The starting design is an antibody Fv set against a helix and nearby loops of a Roseobacteraceae protein from the family known as sensors of blue-light using FAD.

Target: MLFQTMYISRSIHPQGHLSDLEIMEIATQTNQGIGITGVLLRDKQRFLQIVEGDKAQIETLLDKIQSDQRHYDVQVLFSRKLTQRNFEDWAMAYAEIEPGVFDQFTELKFSDQLVLEDGLSRIRQHLPATQ

Starting design: VH: QVQLVQSGAEVKKPGSSVKVSCKAFGGNFNRFVISWVRQAPGQGLEWMGRIIVRYGTANYAQKFQGRVTLIADKSTNTAYMELSSLRSEDTAVYYCAGILIGPYGYSPTIWGQGTMVTVSS VL: DIQMTQSPSSLSASVGDRVTITCRASQGIEKDLAWYQQKPEKAPKSLIYAADILKSGVPSRFSGSGSGTDFTLTISSLQPEDFATYYCQQIYNAPWTFGGGTKVEIK

Co-folded model of the target and the binder:
Amino acid sequence: MLFQTMYISRSIHPQGHLSDLEIMEIATQTNQGIGITGVLLRDKQRFLQIVEGDKAQIETLLDKIQSDQRHYDVQVLFSRKLTQRNFEDWAMAYAEIEPGVFDQFTELKFSDQLVLEDGLSRIRQHLPATQ
Amino acid sequence: QVQLVQSGAEVKKPGSSVKVSCKAFGGNFNRFVISWVRQAPGQGLEWMGRIIVRYGTANYAQKFQGRVTLIADKSTNTAYMELSSLRSEDTAVYYCAGILIGPYGYSPTIWGQGTMVTVSS
Amino acid sequence: DIQMTQSPSSLSASVGDRVTITCRASQGIEKDLAWYQQKPEKAPKSLIYAADILKSGVPSRFSGSGSGTDFTLTISSLQPEDFATYYCQQIYNAPWTFGGGTKVEIK
Repeated sequence: MLFQTMYISRSIHPQGHLSDLEIMEIATQTNQGIGITGVLLRDKQRFLQIVEGDKAQIETLLDKIQSDQRHYDVQVLFSRKLTQRNFEDWAMAYAEIEPGVFDQFTELKFSDQLVLEDGLSRIRQHLPATQ
Repeated sequence: QVQLVQSGAEVKKPGSSVKVSCKAFGGNFNRFVISWVRQAPGQGLEWMGRIIVRYGTANYAQKFQGRVTLIADKSTNTAYMELSSLRSEDTAVYYCAGILIGPYGYSPTIWGQGTMVTVSS
Repeated sequence: DIQMTQSPSSLSASVGDRVTITCRASQGIEKDLAWYQQKPEKAPKSLIYAADILKSGVPSRFSGSGSGTDFTLTISSLQPEDFATYYCQQIYNAPWTFGGGTKVEIK
């Protein structure tokens, strides 16, 4: 069963600290092995992450995310069943964004599917081209 | 085993541009963060900027913002530094310096051999 | 920007001496500090990364210590090949600034 979860949190490090890249290396290696796709957005102090994959794998991943010491104040914004992935080209994409742009994505009306899908499409526009 | 090899020395006129290459051998090029560091004659080391190869994301020291461009070419495992509007005070040895990022840490810095750039009329 | 204050700027020492070089960051950088050795007309060489991890192949007479703002490079028994200039660098937050260097000269 395909699921999608979005969460926000606060990093213990400044934006662009090497630990961000270490996280991305773990996520890329793990996600490729278990069929998870997603994106990590970073502003000066915060993470926003969206992950997509099998429900059981997503639930296991969320447990690890909540215990990770490199961030705090983890808040799941939504979890939903999917029929089609929004970020299928990436084991984990990464983008640094401005706080105002970050807030646009955290303030989406998650109960309105058209608004949510439009918001996810706008997130995709901030991502680098795949290689 | 892992090494960074730079292009050869250059002599340039004021007002021109220079593009220095840094080719990686060994290791996974996508795991590099590559810095560019220069050293004027008799002076210390000066950080110019760095590029995160996987994402193509660069950060520059304020002094060089607008004059320096960093590029990573994944198809050739080569990073480039281009410095424009050259002045005589840009005469220096230019180094690339790479750190390989792993899931639980990073490597010691791997230094290129340096590229002398001389700016003279 | 994080300023790295390295001291002393130069020192004279004899073979066999214990040498201590310090580096102070203007704000906390955890352990994201590297030490480099540079000889005239050569590229820098990595000695220590993550404040206290010795790079493979570097002699054990070199050691690093510190966390936060205050860091030390120690050479326990100076050898003839150790006469060089030493630099620290923080890689905690861009710009990844260097210390001013310490030239170690033969007495």

Numbering runs sequentially along each chain, without an antibody numbering scheme. All structures and binding outcomes here are computer predictions rather than measurements.

The heavy-chain loops cover target Leu18, Leu21, Glu22, Glu25 and Ile26 on the helix, with heavy-chain Arg54 forming a salt bridge to target Glu25. The light chain also touches target Leu18 and meets the preceding loop at target His13, Pro14 and His17. Each variant is built on the baseline, the best design so far, and compared with it.

## Variant 1

Heavy-chain Gly102 grazes target Glu22 and Glu25, heavy-chain Pro103 rests on target Glu25 and Ile26, and light-chain Tyr92 covers target His13, Pro14 and His17. True or false: with heavy-chain G102N+P103S and light-chain Y92S, the antibody is no longer predicted to bind as well as the baseline.

Result: True, it is predicted to bind far less well. Both serines find hydrogen bonds, but much of the ring packing disappears, along with the hydrogen bonds from light-chain Glu30 and Asp32 to the target histidines. These losses probably outweigh the gains, and the baseline stays.

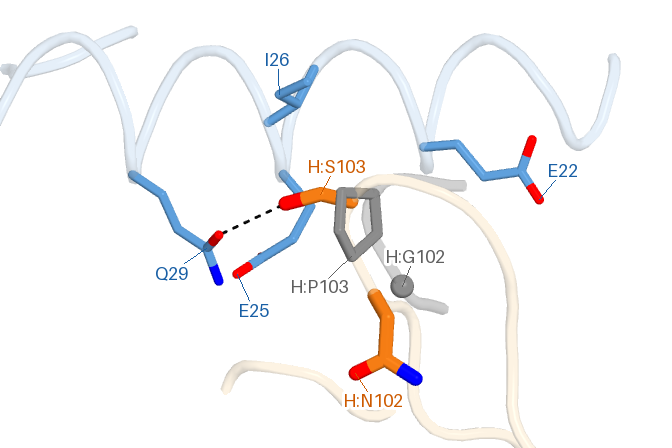
Heavy-chain G102N+P103S, with old side chains gray, new ones orange, and target Glu22, Glu25, Ile26 and Gln29 blue. These views use one predicted model apiece and draw its polar contacts as dashes; the text goes by what most predictions agree on, which may be fewer bonds.

## Variant 2

Light-chain Asp32 hydrogen-bonds to target His17, in the loop that light-chain Tyr92 covers. Does light-chain D32T+Y92W reduce predicted binding?

Result: Yes, it reduces it sharply. Tryptophan keeps the tyrosine's contacts, but threonine hardly reaches target His17, and light-chain Glu30 loses its bond to target His13. The missing hydrogen bonds are a likely cause, though neither edit is tested alone.

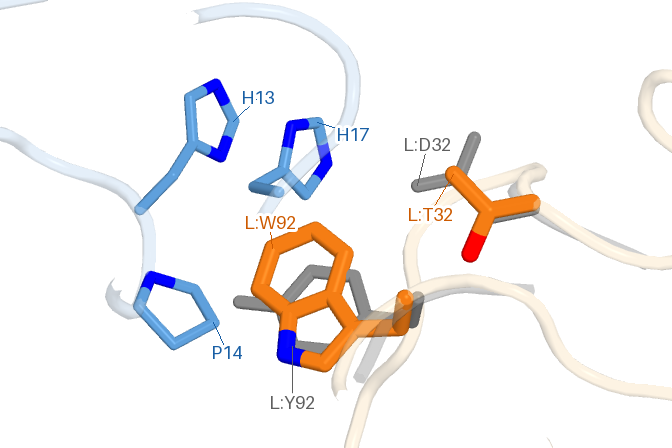
Light-chain D32T+Y92W beside target His13, Pro14 and His17.

## Variant 3

Heavy-chain Ile101 sits against target Leu18, Leu21 and Glu22. True or false: heavy-chain I101L makes the antibody a weaker predicted binder.

Result: True, it is predicted to be weaker. Leucine retains only target Leu21, and heavy-chain Pro103 comes away from target Glu25. Moving the side chain's branch farther from the backbone seems to spoil the fit against the helix.

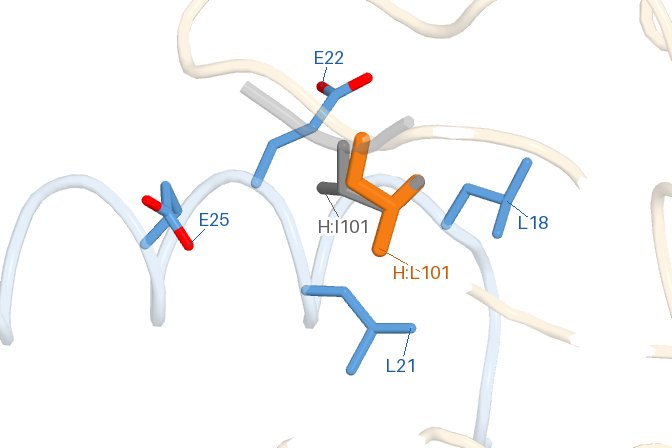
Heavy-chain I101L with target Leu18, Leu21, Glu22 and Glu25.

## Variant 4

Heavy-chain Thr57 just brushes target Glu96. True or false: with heavy-chain T57I, predicted binding falls short of the baseline.

Result: False; predicted binding improves, and this becomes the baseline. Isoleucine lies against target Tyr94 and Glu96, where its larger, nonpolar surface probably suits the aromatic ring and the glutamate's carbon stem. Heavy-chain Arg50 also gains a hydrogen bond to the backbone of target Gly16, and heavy-chain Tyr55 reaches target Leu21.

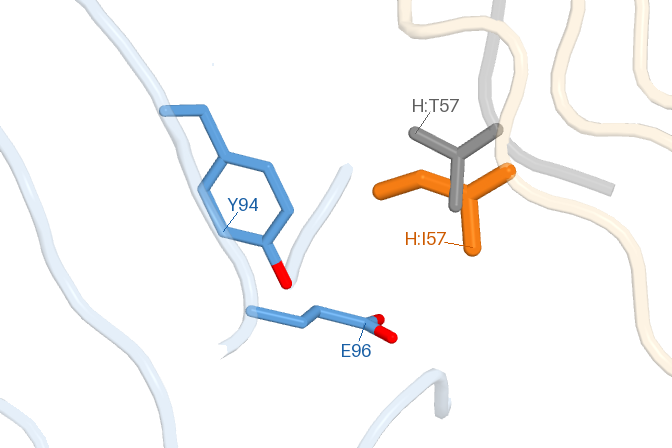
Heavy-chain T57I beside target Tyr94 and Glu96.

## Variant 5

Heavy-chain Tyr104 leans on target Ile26, while light-chain Asp32 hydrogen-bonds to target His17. Does heavy-chain Y104F + light-chain D32L reduce modelled binding?

Result: Yes, by a wide margin, and both edits are dropped. Phenylalanine still meets target Ile26, but leucine can only rest against target His17, and several heavy-chain contacts lapse. As in variant 2, losing the aspartate's hydrogen bond is a plausible but unproven cause.

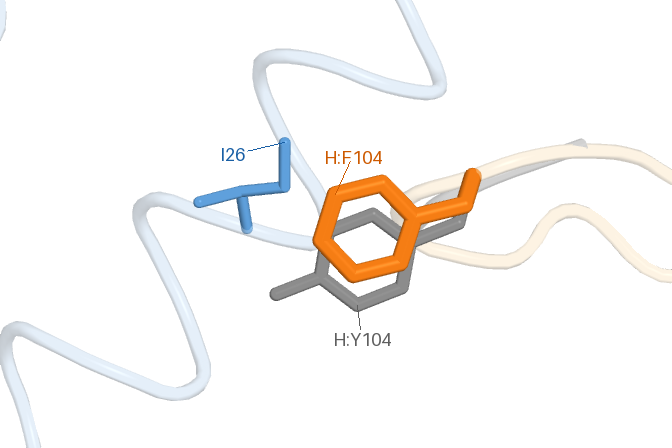
Heavy-chain Y104F beside target Ile26.

## Variant 6

Light-chain Tyr92 spans target His13, Pro14 and His17. True or false: light-chain Y92L is expected to make the antibody a weaker binder.

Result: True, its predicted binding weakens. Leucine keeps only target His17, which suggests that it is too short to cover this loop.

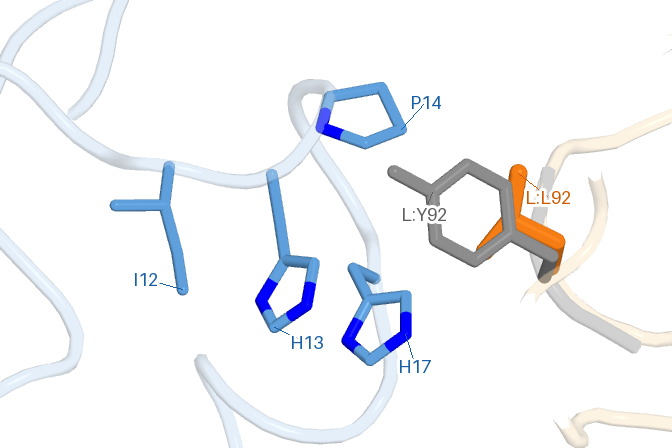
Light-chain Y92L with target Ile12, His13, Pro14 and His17.

## Variant 7

Light-chain Glu30 hydrogen-bonds to target His13. True or false: with light-chain E30Y, computed binding no longer matches the baseline.

Result: False; it is predicted to bind about as well, and the baseline stays. The new ring rests on target His13, and light-chain Tyr92 gains a hydrogen bond to that histidine, perhaps compensating for the one lost.

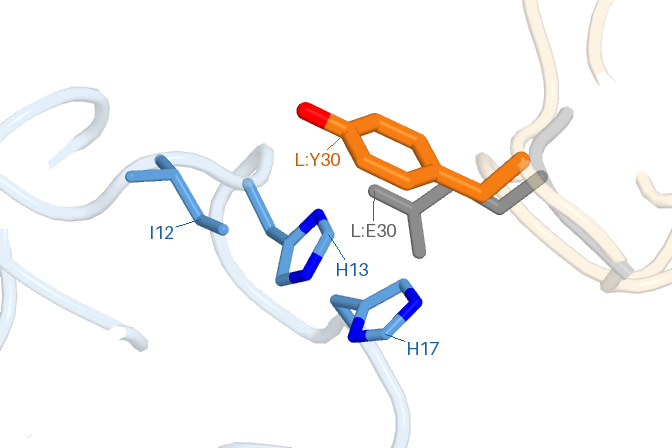
Light-chain E30Y near target Ile12, His13 and His17.

## Variant 8

Heavy-chain Asn30 has no lasting target contact, whereas heavy-chain Ile101 meets target Leu18, Leu21 and Glu22. Does heavy-chain N30R+I101V reduce predicted binding?

Result: No, it increases it, and both edits join the baseline. Arginine grazes target Gln131, and valine holds target Leu21 and Glu22. Unlike leucine, valine shares isoleucine's branch next to the backbone, which may preserve the fit, while arginine's charge may suit the acidic target. Neither edit can be credited alone.

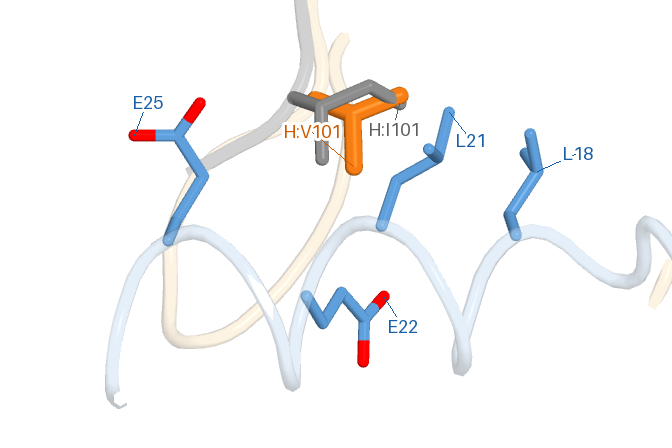
Heavy-chain I101V with target Leu18, Leu21, Glu22 and Glu25.

## Variant 9

Heavy-chain Ile52 presses on target Leu21, and heavy-chain Gly105 skims target Glu22. True or false: heavy-chain I52P+G105A gives a weaker predicted binder.

Result: True, it is predicted to be weaker and is set aside. Both new residues keep the old contacts, which leaves the decline unexplained. Adding proline or removing glycine could strain a loop's backbone.

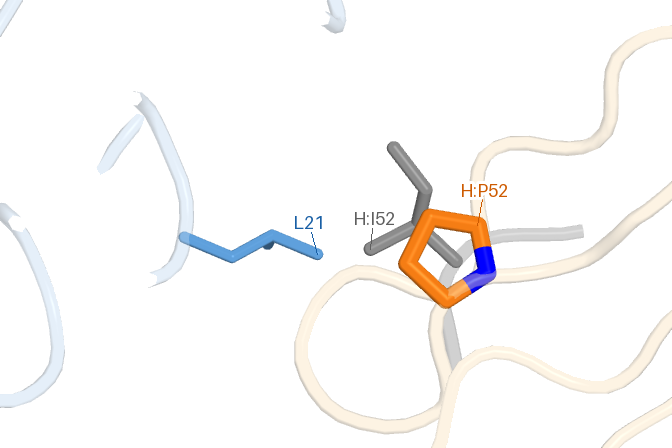
Heavy-chain I52P beside target Leu21.

## Variant 10

Heavy-chain Gly102 lightly touches target Glu22 and Glu25, heavy-chain Gly105 skims target Glu22, and light-chain Glu30 bonds to target His13. True or false: with heavy-chain G102D+G105N and light-chain E30Q, the antibody is no longer expected to bind as well as the baseline.

Result: True, it is expected to bind less well. The edited positions keep their contacts, although light-chain Tyr92 slips off target His13. An aspartate near two target glutamates may be repelled, or the loop may need glycine's flexibility.

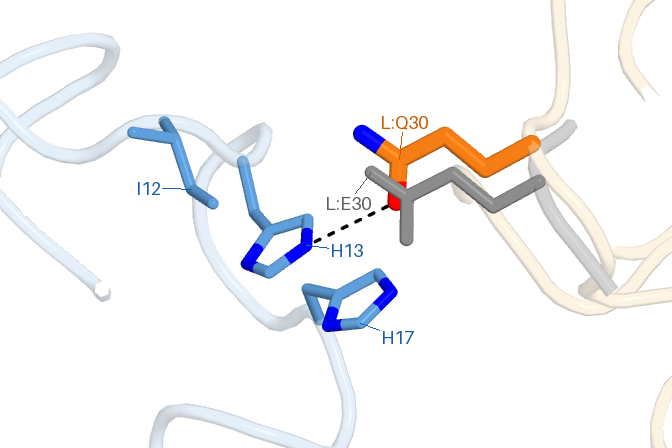
Light-chain E30Q near target Ile12, His13 and His17.

## Variant 11

Heavy-chain Ala58 makes no stable target contact, light-chain Glu30 bonds to target His13, and light-chain Trp96 rests on target Leu18. Does heavy-chain A58V with light-chain E30D+W96Y reduce computed binding?

Result: No, computed binding roughly holds, and the baseline is unchanged. The smaller light-chain residues only graze the target, and heavy-chain Arg50 loses its bond to target Gly16. Those contacts may be dispensable, or the valine may offset their loss.

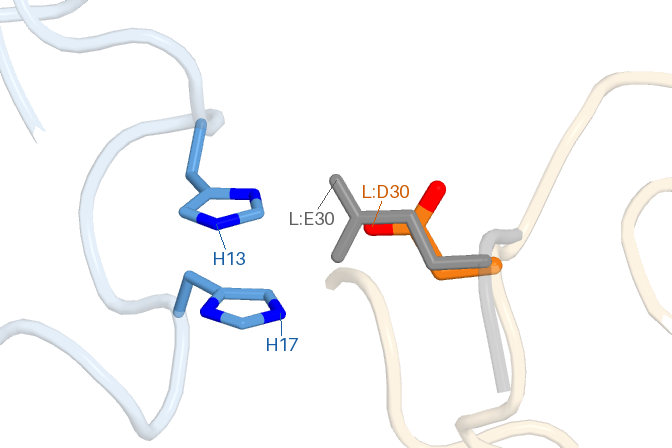
Light-chain E30D near target His13 and His17.

## Variant 12

Heavy-chain Phe32 and Ala58 and light-chain Pro95 all lack persistent target contacts. True or false: heavy-chain F32L+A58V with light-chain P95H makes the antibody a weaker predicted binder.

Result: False, it becomes a stronger predicted binder, and all three edits enter the baseline. The new residues make no steady contact either, but heavy-chain Arg50 settles against target Gly16, and heavy-chain Arg54 against target Gln131. The benefit may come indirectly from loop positioning, and cannot be assigned to one edit.

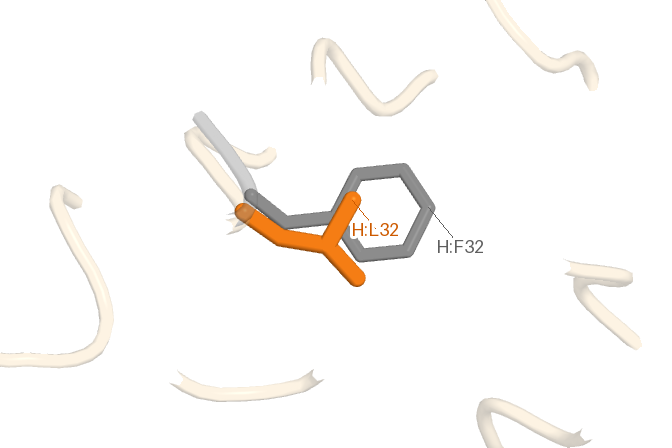
Heavy-chain F32L, with no target residue close enough to draw.

## Variant 13

Heavy-chain Gly105 makes glancing contact with target Glu22. True or false: with heavy-chain G105L, modelled binding drops below the baseline.

Result: False; modelled binding is about equal, so glycine stays. Leucine also only skims target Glu22, and heavy-chain Val101 loses a contact with target Leu18 that it makes in the current baseline. There seems to be room for bulk here, but little for it to grip.

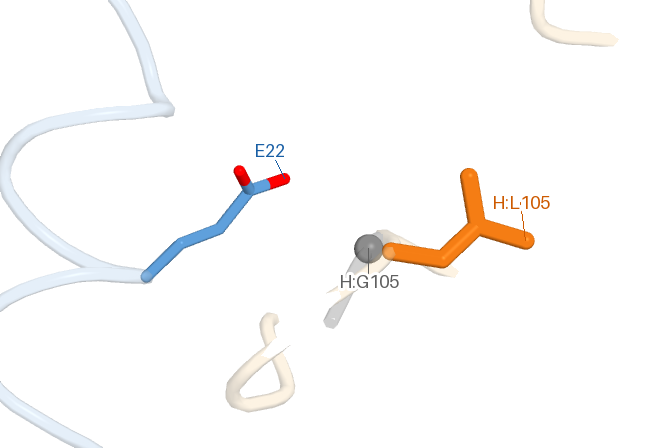
Heavy-chain G105L beside target Glu22.

## Variant 14

Heavy-chain Arg30 grazes target Gln131, heavy-chain Tyr55 now spans target Leu21, Met24, Tyr94 and Gln131, and heavy-chain Pro103 rests on target Glu25 and Ile26. Does heavy-chain R30L+Y55E+P103H reduce predicted binding?

Result: Yes, it reduces it greatly. Histidine keeps proline's contacts and adds a hydrogen bond to target Gln29, but leucine loses touch with the target and glutamate retains only target Tyr94. Replacing a ring with a charge on this largely nonpolar patch probably contributes.

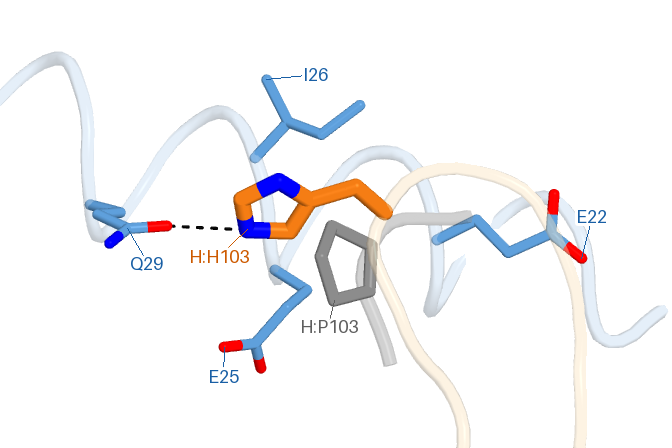
Heavy-chain P103H with target Glu22, Glu25, Ile26 and Gln29.

## Variant 15

In the current baseline, light-chain Tyr92 lies on target Pro14 and His17. True or false: light-chain Y92M is predicted to make the antibody a weaker binder.

Result: False; predicted binding barely shifts, and tyrosine stays. Methionine covers both residues and target His13 too. Its long, flexible chain reaches more of the loop than leucine does in variant 6, suggesting that coverage matters more than aromaticity.

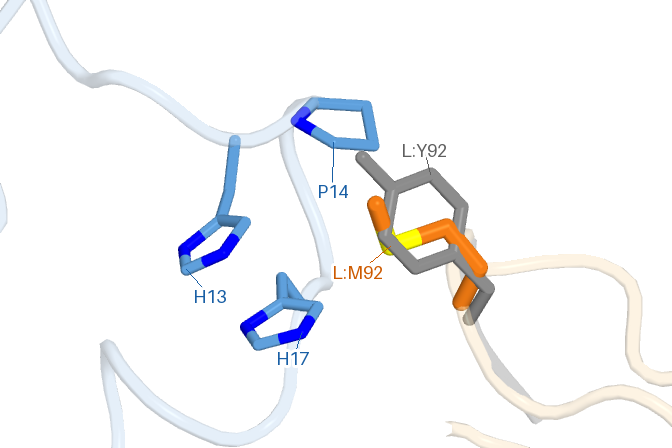
Light-chain Y92M beside target His13, Pro14 and His17.

## Variant 16

Heavy-chain Tyr55 contacts target Leu21, Met24, Tyr94 and Gln131, while light-chain Asn93 brushes target Pro14 and Gly16. True or false: with heavy-chain Y55F + light-chain N93V, the antibody is no longer predicted to bind as well as the baseline.

Result: False; it is predicted to bind about as well, and the baseline stands. Phenylalanine preserves the ring's contacts, and valine sits against target Pro14. The tyrosine hydroxyl appears to add little.

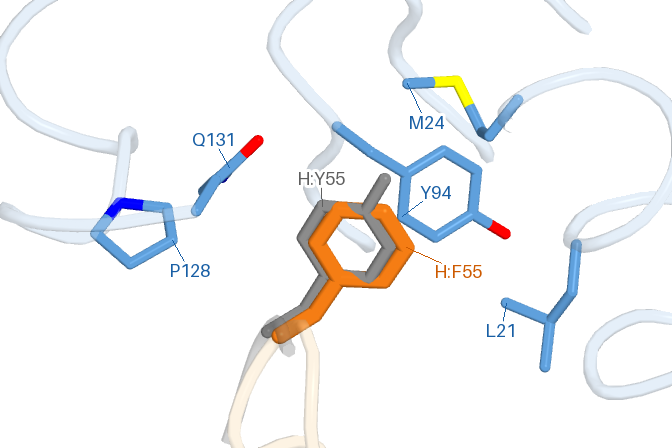
Heavy-chain Y55F among target Leu21, Met24, Tyr94, Pro128 and Gln131.

## Variant 17

Heavy-chain Tyr55 covers target Leu21, Met24, Tyr94 and Gln131, and heavy-chain Gly102 grazes target Glu22 and Glu25. Does heavy-chain Y55H+G102K reduce modelled binding?

Result: Yes, it reduces it, and neither edit is kept. Histidine holds only target Tyr94, and lysine forms no salt bridge with the target glutamates. The smaller, more polar ring probably covers the patch poorly, though losing glycine may also matter.

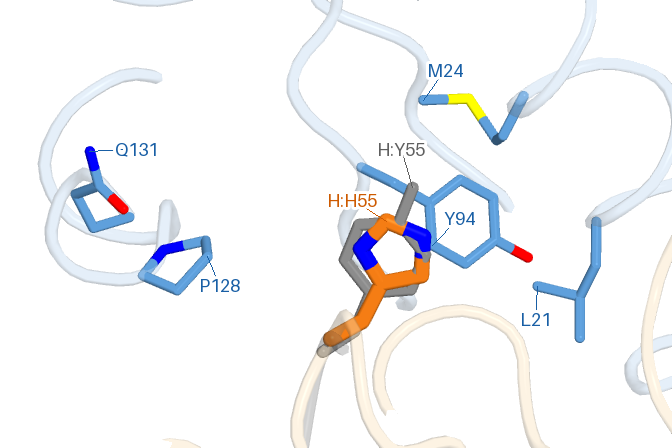
Heavy-chain Y55H among target Leu21, Met24, Tyr94, Pro128 and Gln131.

## What the predictions favor

The best design is variant 12, predicted to bind far better than the start, with a confidently modelled interface. It carries heavy-chain N30R+F32L+T57I+A58V+I101V and light-chain P95H.

Final design: VH: QVQLVQSGAEVKKPGSSVKVSCKAFGGNFRRLVISWVRQAPGQGLEWMGRIIVRYGIVNYAQKFQGRVTLIADKSTNTAYMELSSLRSEDTAVYYCAGILVGPYGYSPTIWGQGTMVTVSS VL: DIQMTQSPSSLSASVGDRVTITCRASQGIEKDLAWYQQKPEKAPKSLIYAADILKSGVPSRFSGSGSGTDFTLTISSLQPEDFATYYCQQIYNAHWTFGGGTKVEIK

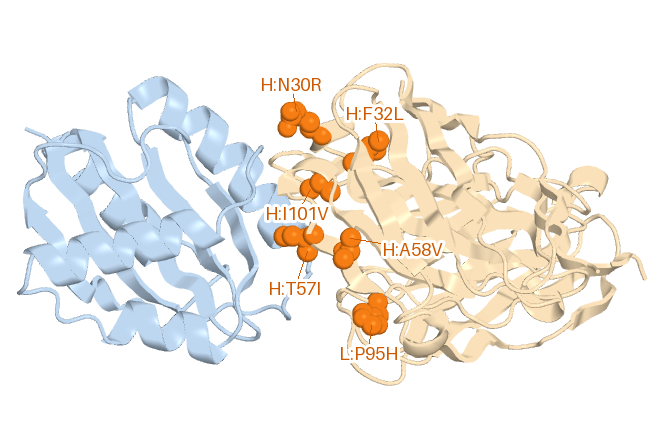
The final complex, with the target pale blue, the antibody pale orange, and side chains that differ from the start as orange spheres.

On the helix, the predictions favor close nonpolar packing around target Leu18 and Leu21, with valine or isoleucine rather than leucine at heavy-chain position 101. Heavy-chain Arg31 and Arg54 form salt bridges to target Glu25, though no variant tests them. Around target Tyr94, the preference is for tyrosine or phenylalanine at heavy-chain position 55 and isoleucine at 57, the only gain traced to a single edit.

At the target's histidine-bearing loop, the predictions favor keeping the hydrogen bond from light-chain Asp32 to target His17, and a far-reaching side chain such as tyrosine or methionine at light-chain position 92. Light-chain position 30 and heavy-chain position 105 look more tolerant, and residues outside the contact surface may help indirectly.

The predictions discourage trading broad packing for small or polar side chains, even when new hydrogen bonds appear. Every variant replacing heavy-chain Ile52, Gly102 or Pro103, or light-chain Asp32, also loses predicted binding, so these are safest kept, although each is changed only alongside other edits.